The binder covered a patch of an M23 family peptidase from Bacteroides where strands met a long stretch of loop, mixing aromatic and aliphatic side chains with charged ones.

Target sequence: MTQHFRYTTLVLLTTLSTVYASAQSLRKLMEMPPRIIESKWEQTPEGGTELNYYNGDLCSYYLFRENDRSYNLNPGKNTVFRIEKGSNASNSFKTSSRYMFFRGQFPKDFQISTPYALPVKTGEETQWQIAPQESAKTMIFQIQEGDTVYATRRGVACATVLPQQLLIYHPDHTFAAYLMMRQNFIQTGEEVMTGQPIGIAGVLGVSISYFFS

Starting 93-residue minibinder: DDDDDFLFFAFESDGDDKIEFTLLKRFKFSDHGESFFIVRVKFKDKEYQFILIFQIDDDDDDDEIKSAISSAIRELISQINEREEELEEEEEE

In the starting model, three binder strands and a helix lay against this patch, with binder Ile51 joined to target Tyr116 by a backbone hydrogen bond. All structures and binding changes here came from a model's predictions for each variant, and none was measured. Every mutation was made in the template, meaning the best binder up to that point.

## Variant 1: Q49F+R83E

The Q49F+R83E variant, set against the starting template, was predicted to be a far weaker binder. Gln49, in the third strand, had touched target Leu118, and Arg83, in the helix, had touched target Gln196. The model could not place the variant reliably, so the contacts did not reveal whether the new ring or the reversed charge mattered more.

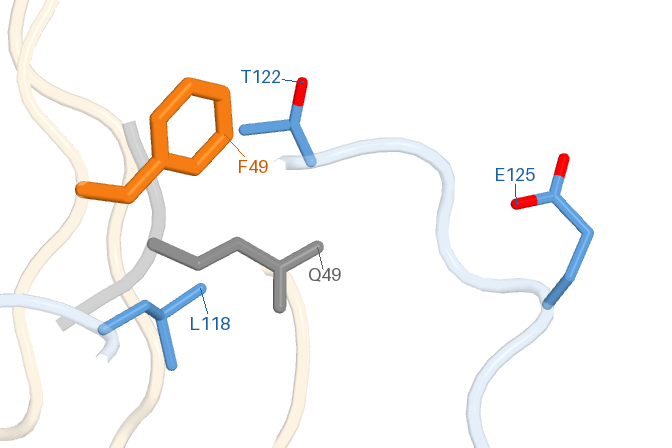
Q49F near target Leu118, Thr122 and Glu125, with the old side chain gray, the new one orange and target residues blue. The close-ups each come from a single predicted structure, whose polar contacts are dashed; the text counts only contacts that most of the models share.

## Variant 2: E34K+E84K

Introducing E34K+E84K decreased the binder's predicted affinity. Glu34, in the second strand, had formed a salt bridge with target Lys137, while Glu84, in the helix, had hydrogen-bonded to target Thr122. Repulsion between the new Lys34 and Lys137 was a plausible cause, but the variant's placement was too uncertain to confirm it.

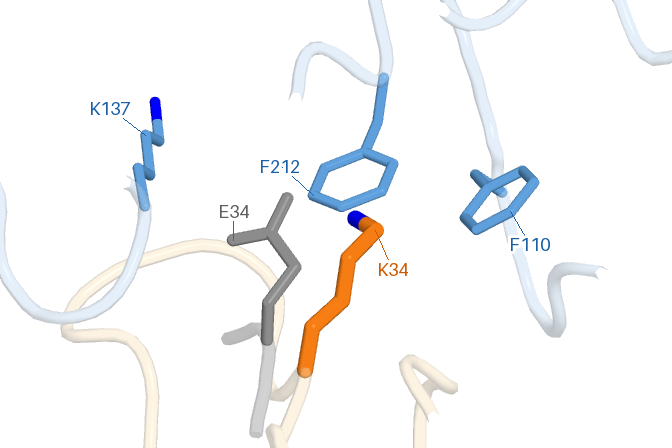
E34K near target Phe110, Lys137 and Phe212.

## Variant 3: E34V+R83Y

In this model, E34V+R83Y appeared to leave the binder far better at binding the target. Val34 still touched target Lys137, without the salt bridge. Where Arg83 had reached only target Gln196, Tyr83 lay across Met193, Gly195, Gln196 and Pro197. Binder Glu82 also met target Met193, while binder Glu84 lost its hydrogen bond. A flat ring probably suited that loop, although neither mutation was tested alone. This variant became the template.

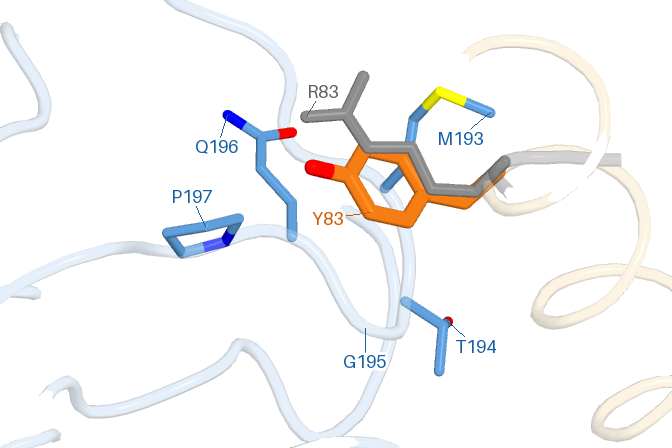
R83Y beside the target loop from Met193 to Pro197.

## Variant 4: D31R+I51W

The D31R+I51W variant was a weaker predicted binder than the new template. Asp31, in a binder loop, had paired with target Lys137, whereas arginine found no lasting partner. In the third strand, Trp51 kept the backbone bond to target Tyr116 and contact with Met139, but lost isoleucine's contacts with Leu118 and Phe141. The indole may have been too bulky, and the lost charge pair may also have mattered.

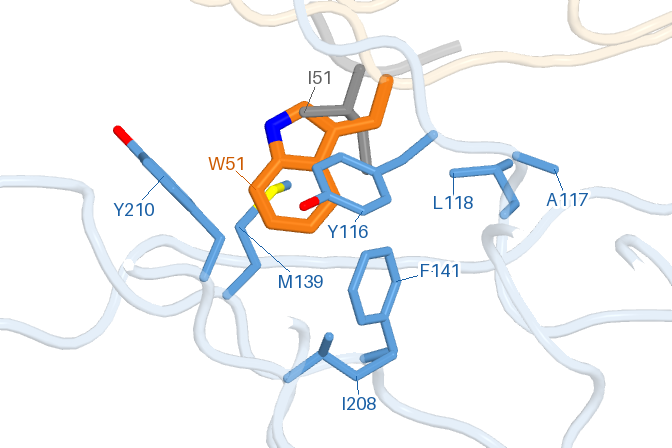
I51W among target Tyr116, Leu118, Met139 and Phe141.

## Variant 5: F36Y+A72V

Introducing F36Y+A72V sharply decreased the computed affinity. Phe36, in the second strand, had nestled among target Ile130, Lys137, Met139 and Tyr210. Tyrosine hydrogen-bonded to the Lys137 backbone but left Ile130 and Tyr210, and binder Asp31 lost its salt bridge. In the helix, Val72 touched target Pro115 just as alanine had. The added hydroxyl may therefore have drawn the ring out of a snug hydrophobic site.

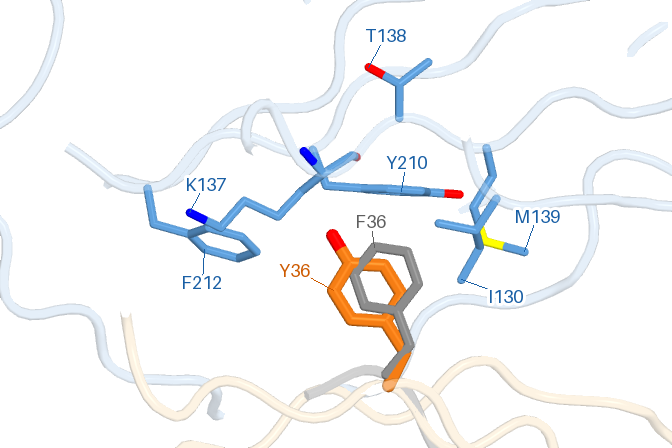
F36Y among target Ile130, Lys137, Met139 and Tyr210.

## Variant 6: I53E+E84D

In the model, I53E+E84D left the binder much worse at binding. Ile53, in the third strand, had rested against target Tyr116 and Tyr210. Glutamate instead paired with target Lys137, which lost its bridge to binder Asp31. Glu84 had only grazed target Thr122, and aspartate made no stable contact. Giving up hydrophobic packing merely to swap salt-bridge partners was the likelier cost.

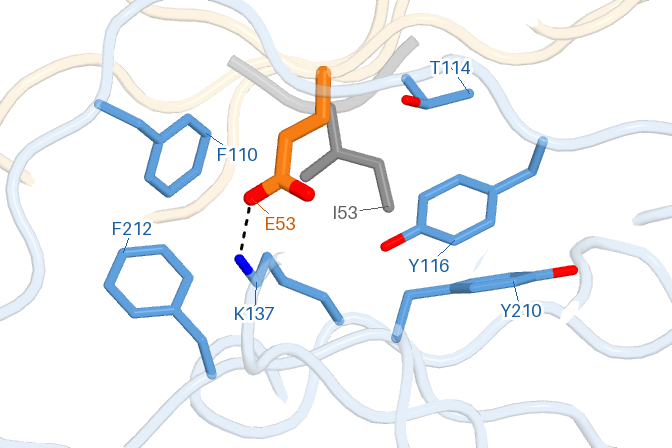
I53E near target Tyr116, Lys137 and Tyr210.

## Variant 7: Q79A+E82W

Set against the template, Q79A+E82W was predicted to be a far weaker binder. In the helix, Gln79 had leaned on target Arg154 and hydrogen-bonded to Thr194, and alanine did neither. The salt bridge from binder Glu75 to Arg154 also disappeared. Trp82 touched only target Met193, like the glutamate before it, so its larger surface apparently did not repay the lost polar contacts.

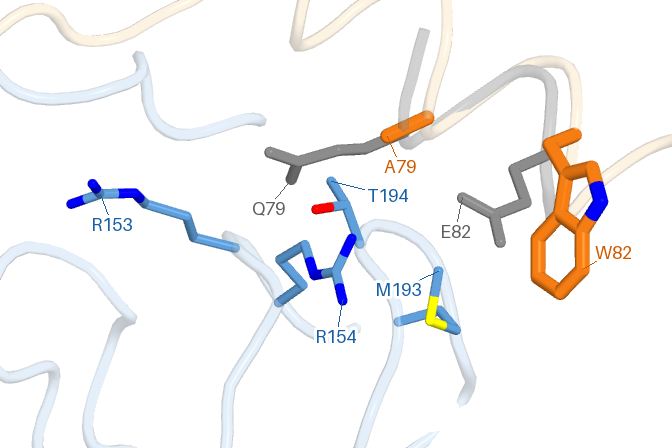
Q79A+E82W near target Arg154, Met193 and Thr194.

## Variant 8: Q49F+A68V

Introducing Q49F+A68V greatly decreased the modelled affinity. In this template, Gln49 hydrogen-bonded to target Glu125, which a phenyl ring could not do. Phe49 instead touched target Leu118 and Thr122 and made a backbone bond with Leu118, while binder Lys25, Asp31 and Phe36 lost contacts. Helix position 68 had no regular target partner as alanine or valine, which pointed toward Q49F without isolating it.

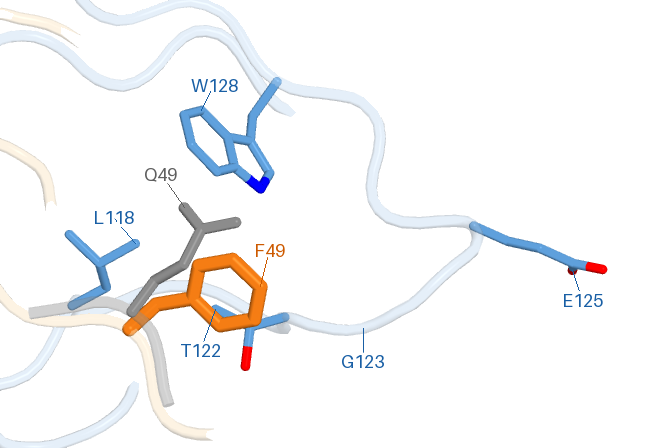
Q49F near target Leu118, Thr122, Glu125 and Trp128.

## Variant 9: I38L+Y48A

In this model, I38L+Y48A appeared to make the binder far worse at binding. Leu38, in the second strand, kept isoleucine's contact with target Trp128, although binder Lys25 lost its own. Tyr48, in the third strand, had lain against target Thr122, which alanine scarcely reached. Removing the ring was the more evident loss, though altered branching at position 38 could have contributed.

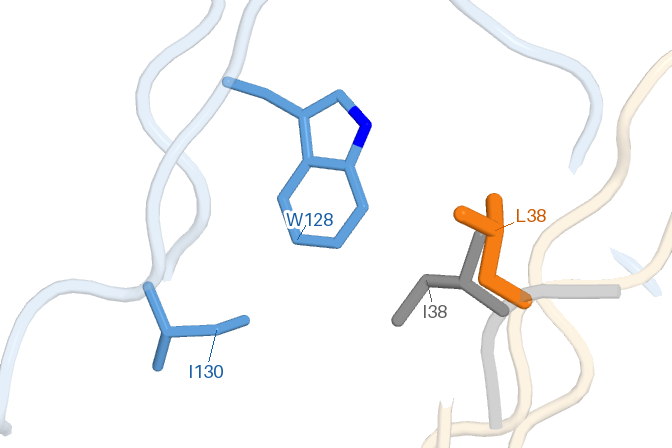
I38L beside target Trp128 and Ile130.

## Variant 10: E20S+Q49N

The E20S+Q49N variant was predicted to bind more weakly than the template. Position 20, in the first strand, stayed clear of the target before and after. Asn49 kept glutamine's contact with target Leu118 but lost the hydrogen bond to Glu125. With one methylene fewer, the amide probably fell short.

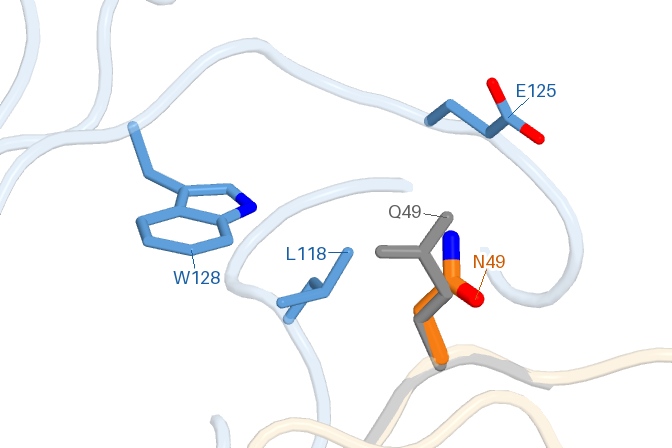
Q49N near target Leu118, Glu125 and Trp128.

## Variant 11: F27L+E82Q

Introducing F27L+E82Q decreased the predicted affinity. In the first strand, Leu27 retained phenylalanine's contact with target Ile130 and added Trp128. In the helix, Gln82 touched target Met193 as glutamate had. Neither position lost a partner, so the contacts left the decline unexplained.

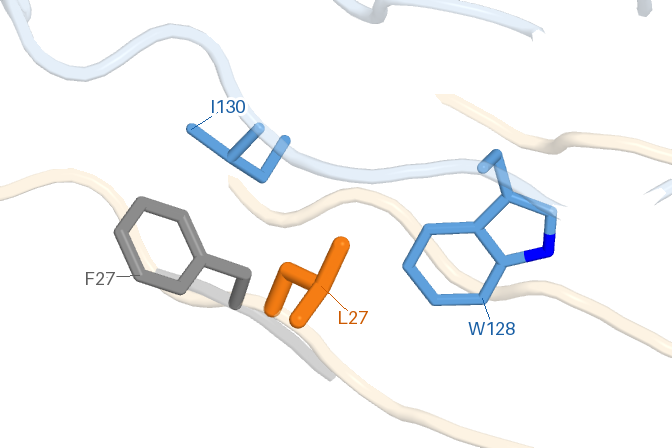
F27L beside target Trp128 and Ile130.

## Variant 12: F54M+Q55H

In the model, F54M+Q55H left the binder better at binding the target. Met54, at the end of the third strand, kept phenylalanine's contact with target Ile112. In the following loop, Gln55 had only brushed target Phe110, Gln111 and Ile112, whereas His55 settled against Phe110. Contact between the rings may have helped, as may methionine's flexibility. Both mutations were carried into the template.

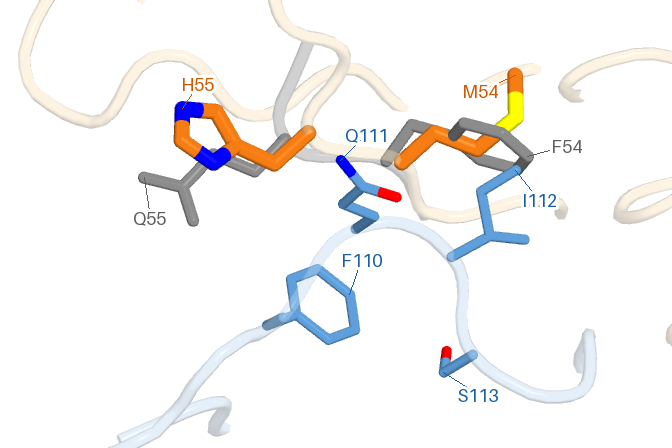
F54M+Q55H beside target Phe110, Gln111 and Ile112.

## Variant 13: F27L+Q79D

Against the updated template, F27L+Q79D was a weaker predicted binder. Leu27 again preserved the contact with target Ile130, though binder Phe36 lost it. Asp79 formed a salt bridge with target Arg154 but gave up glutamine's hydrogen bond to Thr194, and binder Glu75 lost its own bridge to Arg154. The new charge pair seemed only to replace an existing one.

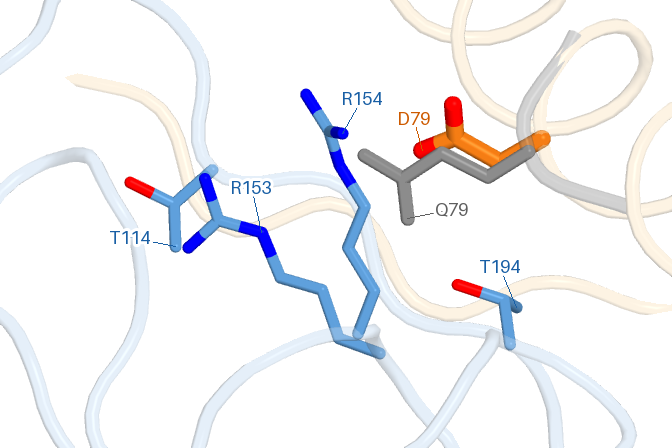
Q79D near target Thr114, Arg154 and Thr194.

## Variant 14: F27I+Y48E

Introducing F27I+Y48E caused a large drop in computed affinity. Ile27 still touched target Ile130, but Glu48 lost tyrosine's contact with target Thr122. The binder shifted, with its Leu52 gaining a backbone bond to target Tyr116 and its Gln49 leaving target Leu118 and Glu125. Together with Y48A, this suggested that the Tyr48 ring helped seat the third strand.

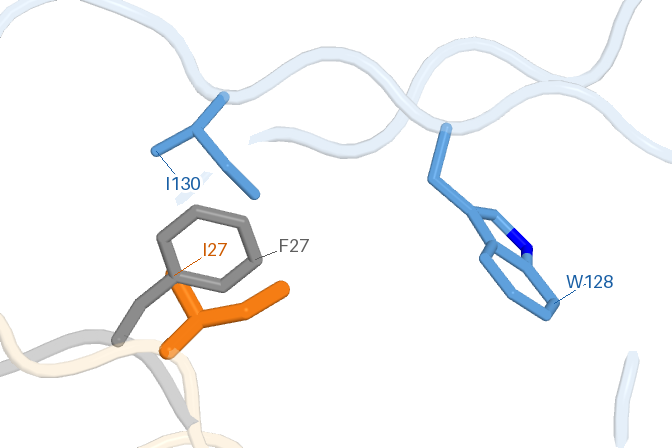
F27I beside target Trp128 and Ile130.

## Variant 15: F36Q+I53T

In this model, F36Q+I53T appeared to leave the binder far worse at binding. Phe36 had covered target Ile130, Lys137, Met139 and Tyr210, while Ile53 had met Tyr116, Tyr210 and Phe212. Their polar replacements only skimmed the target, and binder Phe29, Asp31 and His55 also lost contacts. As with F36Y and I53E, polar groups seemed ill suited to this hydrophobic center.

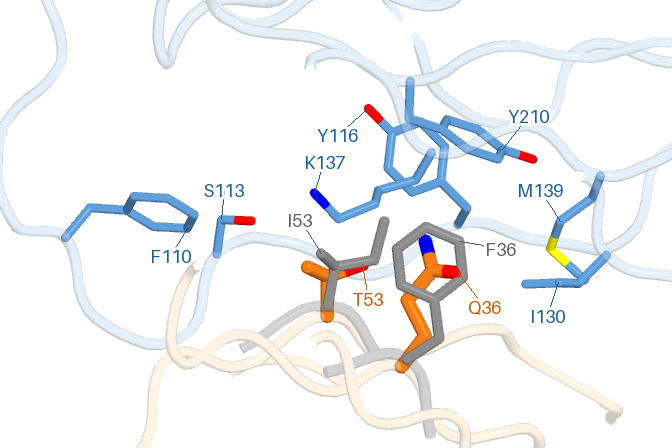
F36Q+I53T among target Tyr116, Ile130, Lys137, Met139 and Tyr210.

## What the predictions favored

The best design was variant 12, carrying E34V+F54M+Q55H+R83Y. Its interface was modelled confidently, and it was predicted to bind far better than the starting design.

Final sequence: DDDDDFLFFAFESDGDDKIEFTLLKRFKFSDHGVSFFIVRVKFKDKEYQFILIMHIDDDDDDDEIKSAISSAIRELISQINEYEEELEEEEEE

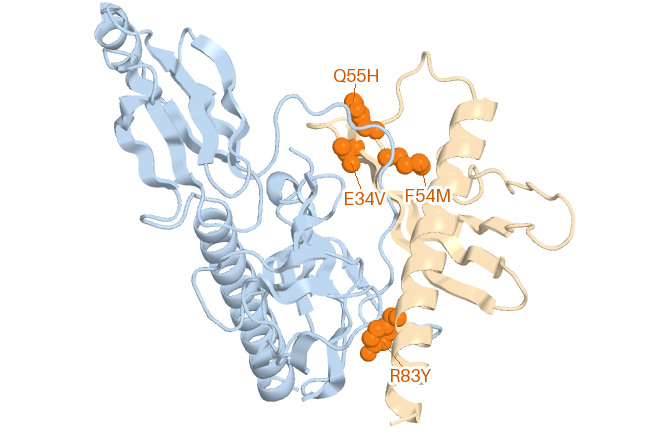
The final complex, with the target pale blue, the binder pale orange and the side chains that differ from the start as orange spheres.

Because mutations came in pairs, each positional preference remained an inference. At the center, the predictions favored nonpolar side chains of the original size: binder Phe36, Ile51 and Ile53 against target Tyr116, Leu118, Ile130, Met139, Phe141 and Tyr210, with the Ile51 backbone bonded to Tyr116.

Around that center, they favored rings: binder Phe27 on target Ile130, Tyr48 on Thr122, His55 on Phe110, and Tyr83 across Met193 to Pro197. Binder Val34 and Met54 accompanied the gains. The favored polar contacts came from full-length glutamines, binder Gln49 to target Glu125 and Gln79 to Thr194, and from acids, binder Asp31 to target Lys137 and Glu75 to Arg154.

The predictions argued against polar or oversized groups in the center, positive charges near target Lys137, removing the rings at binder positions 27 and 48, and new salt bridges that displaced existing ones.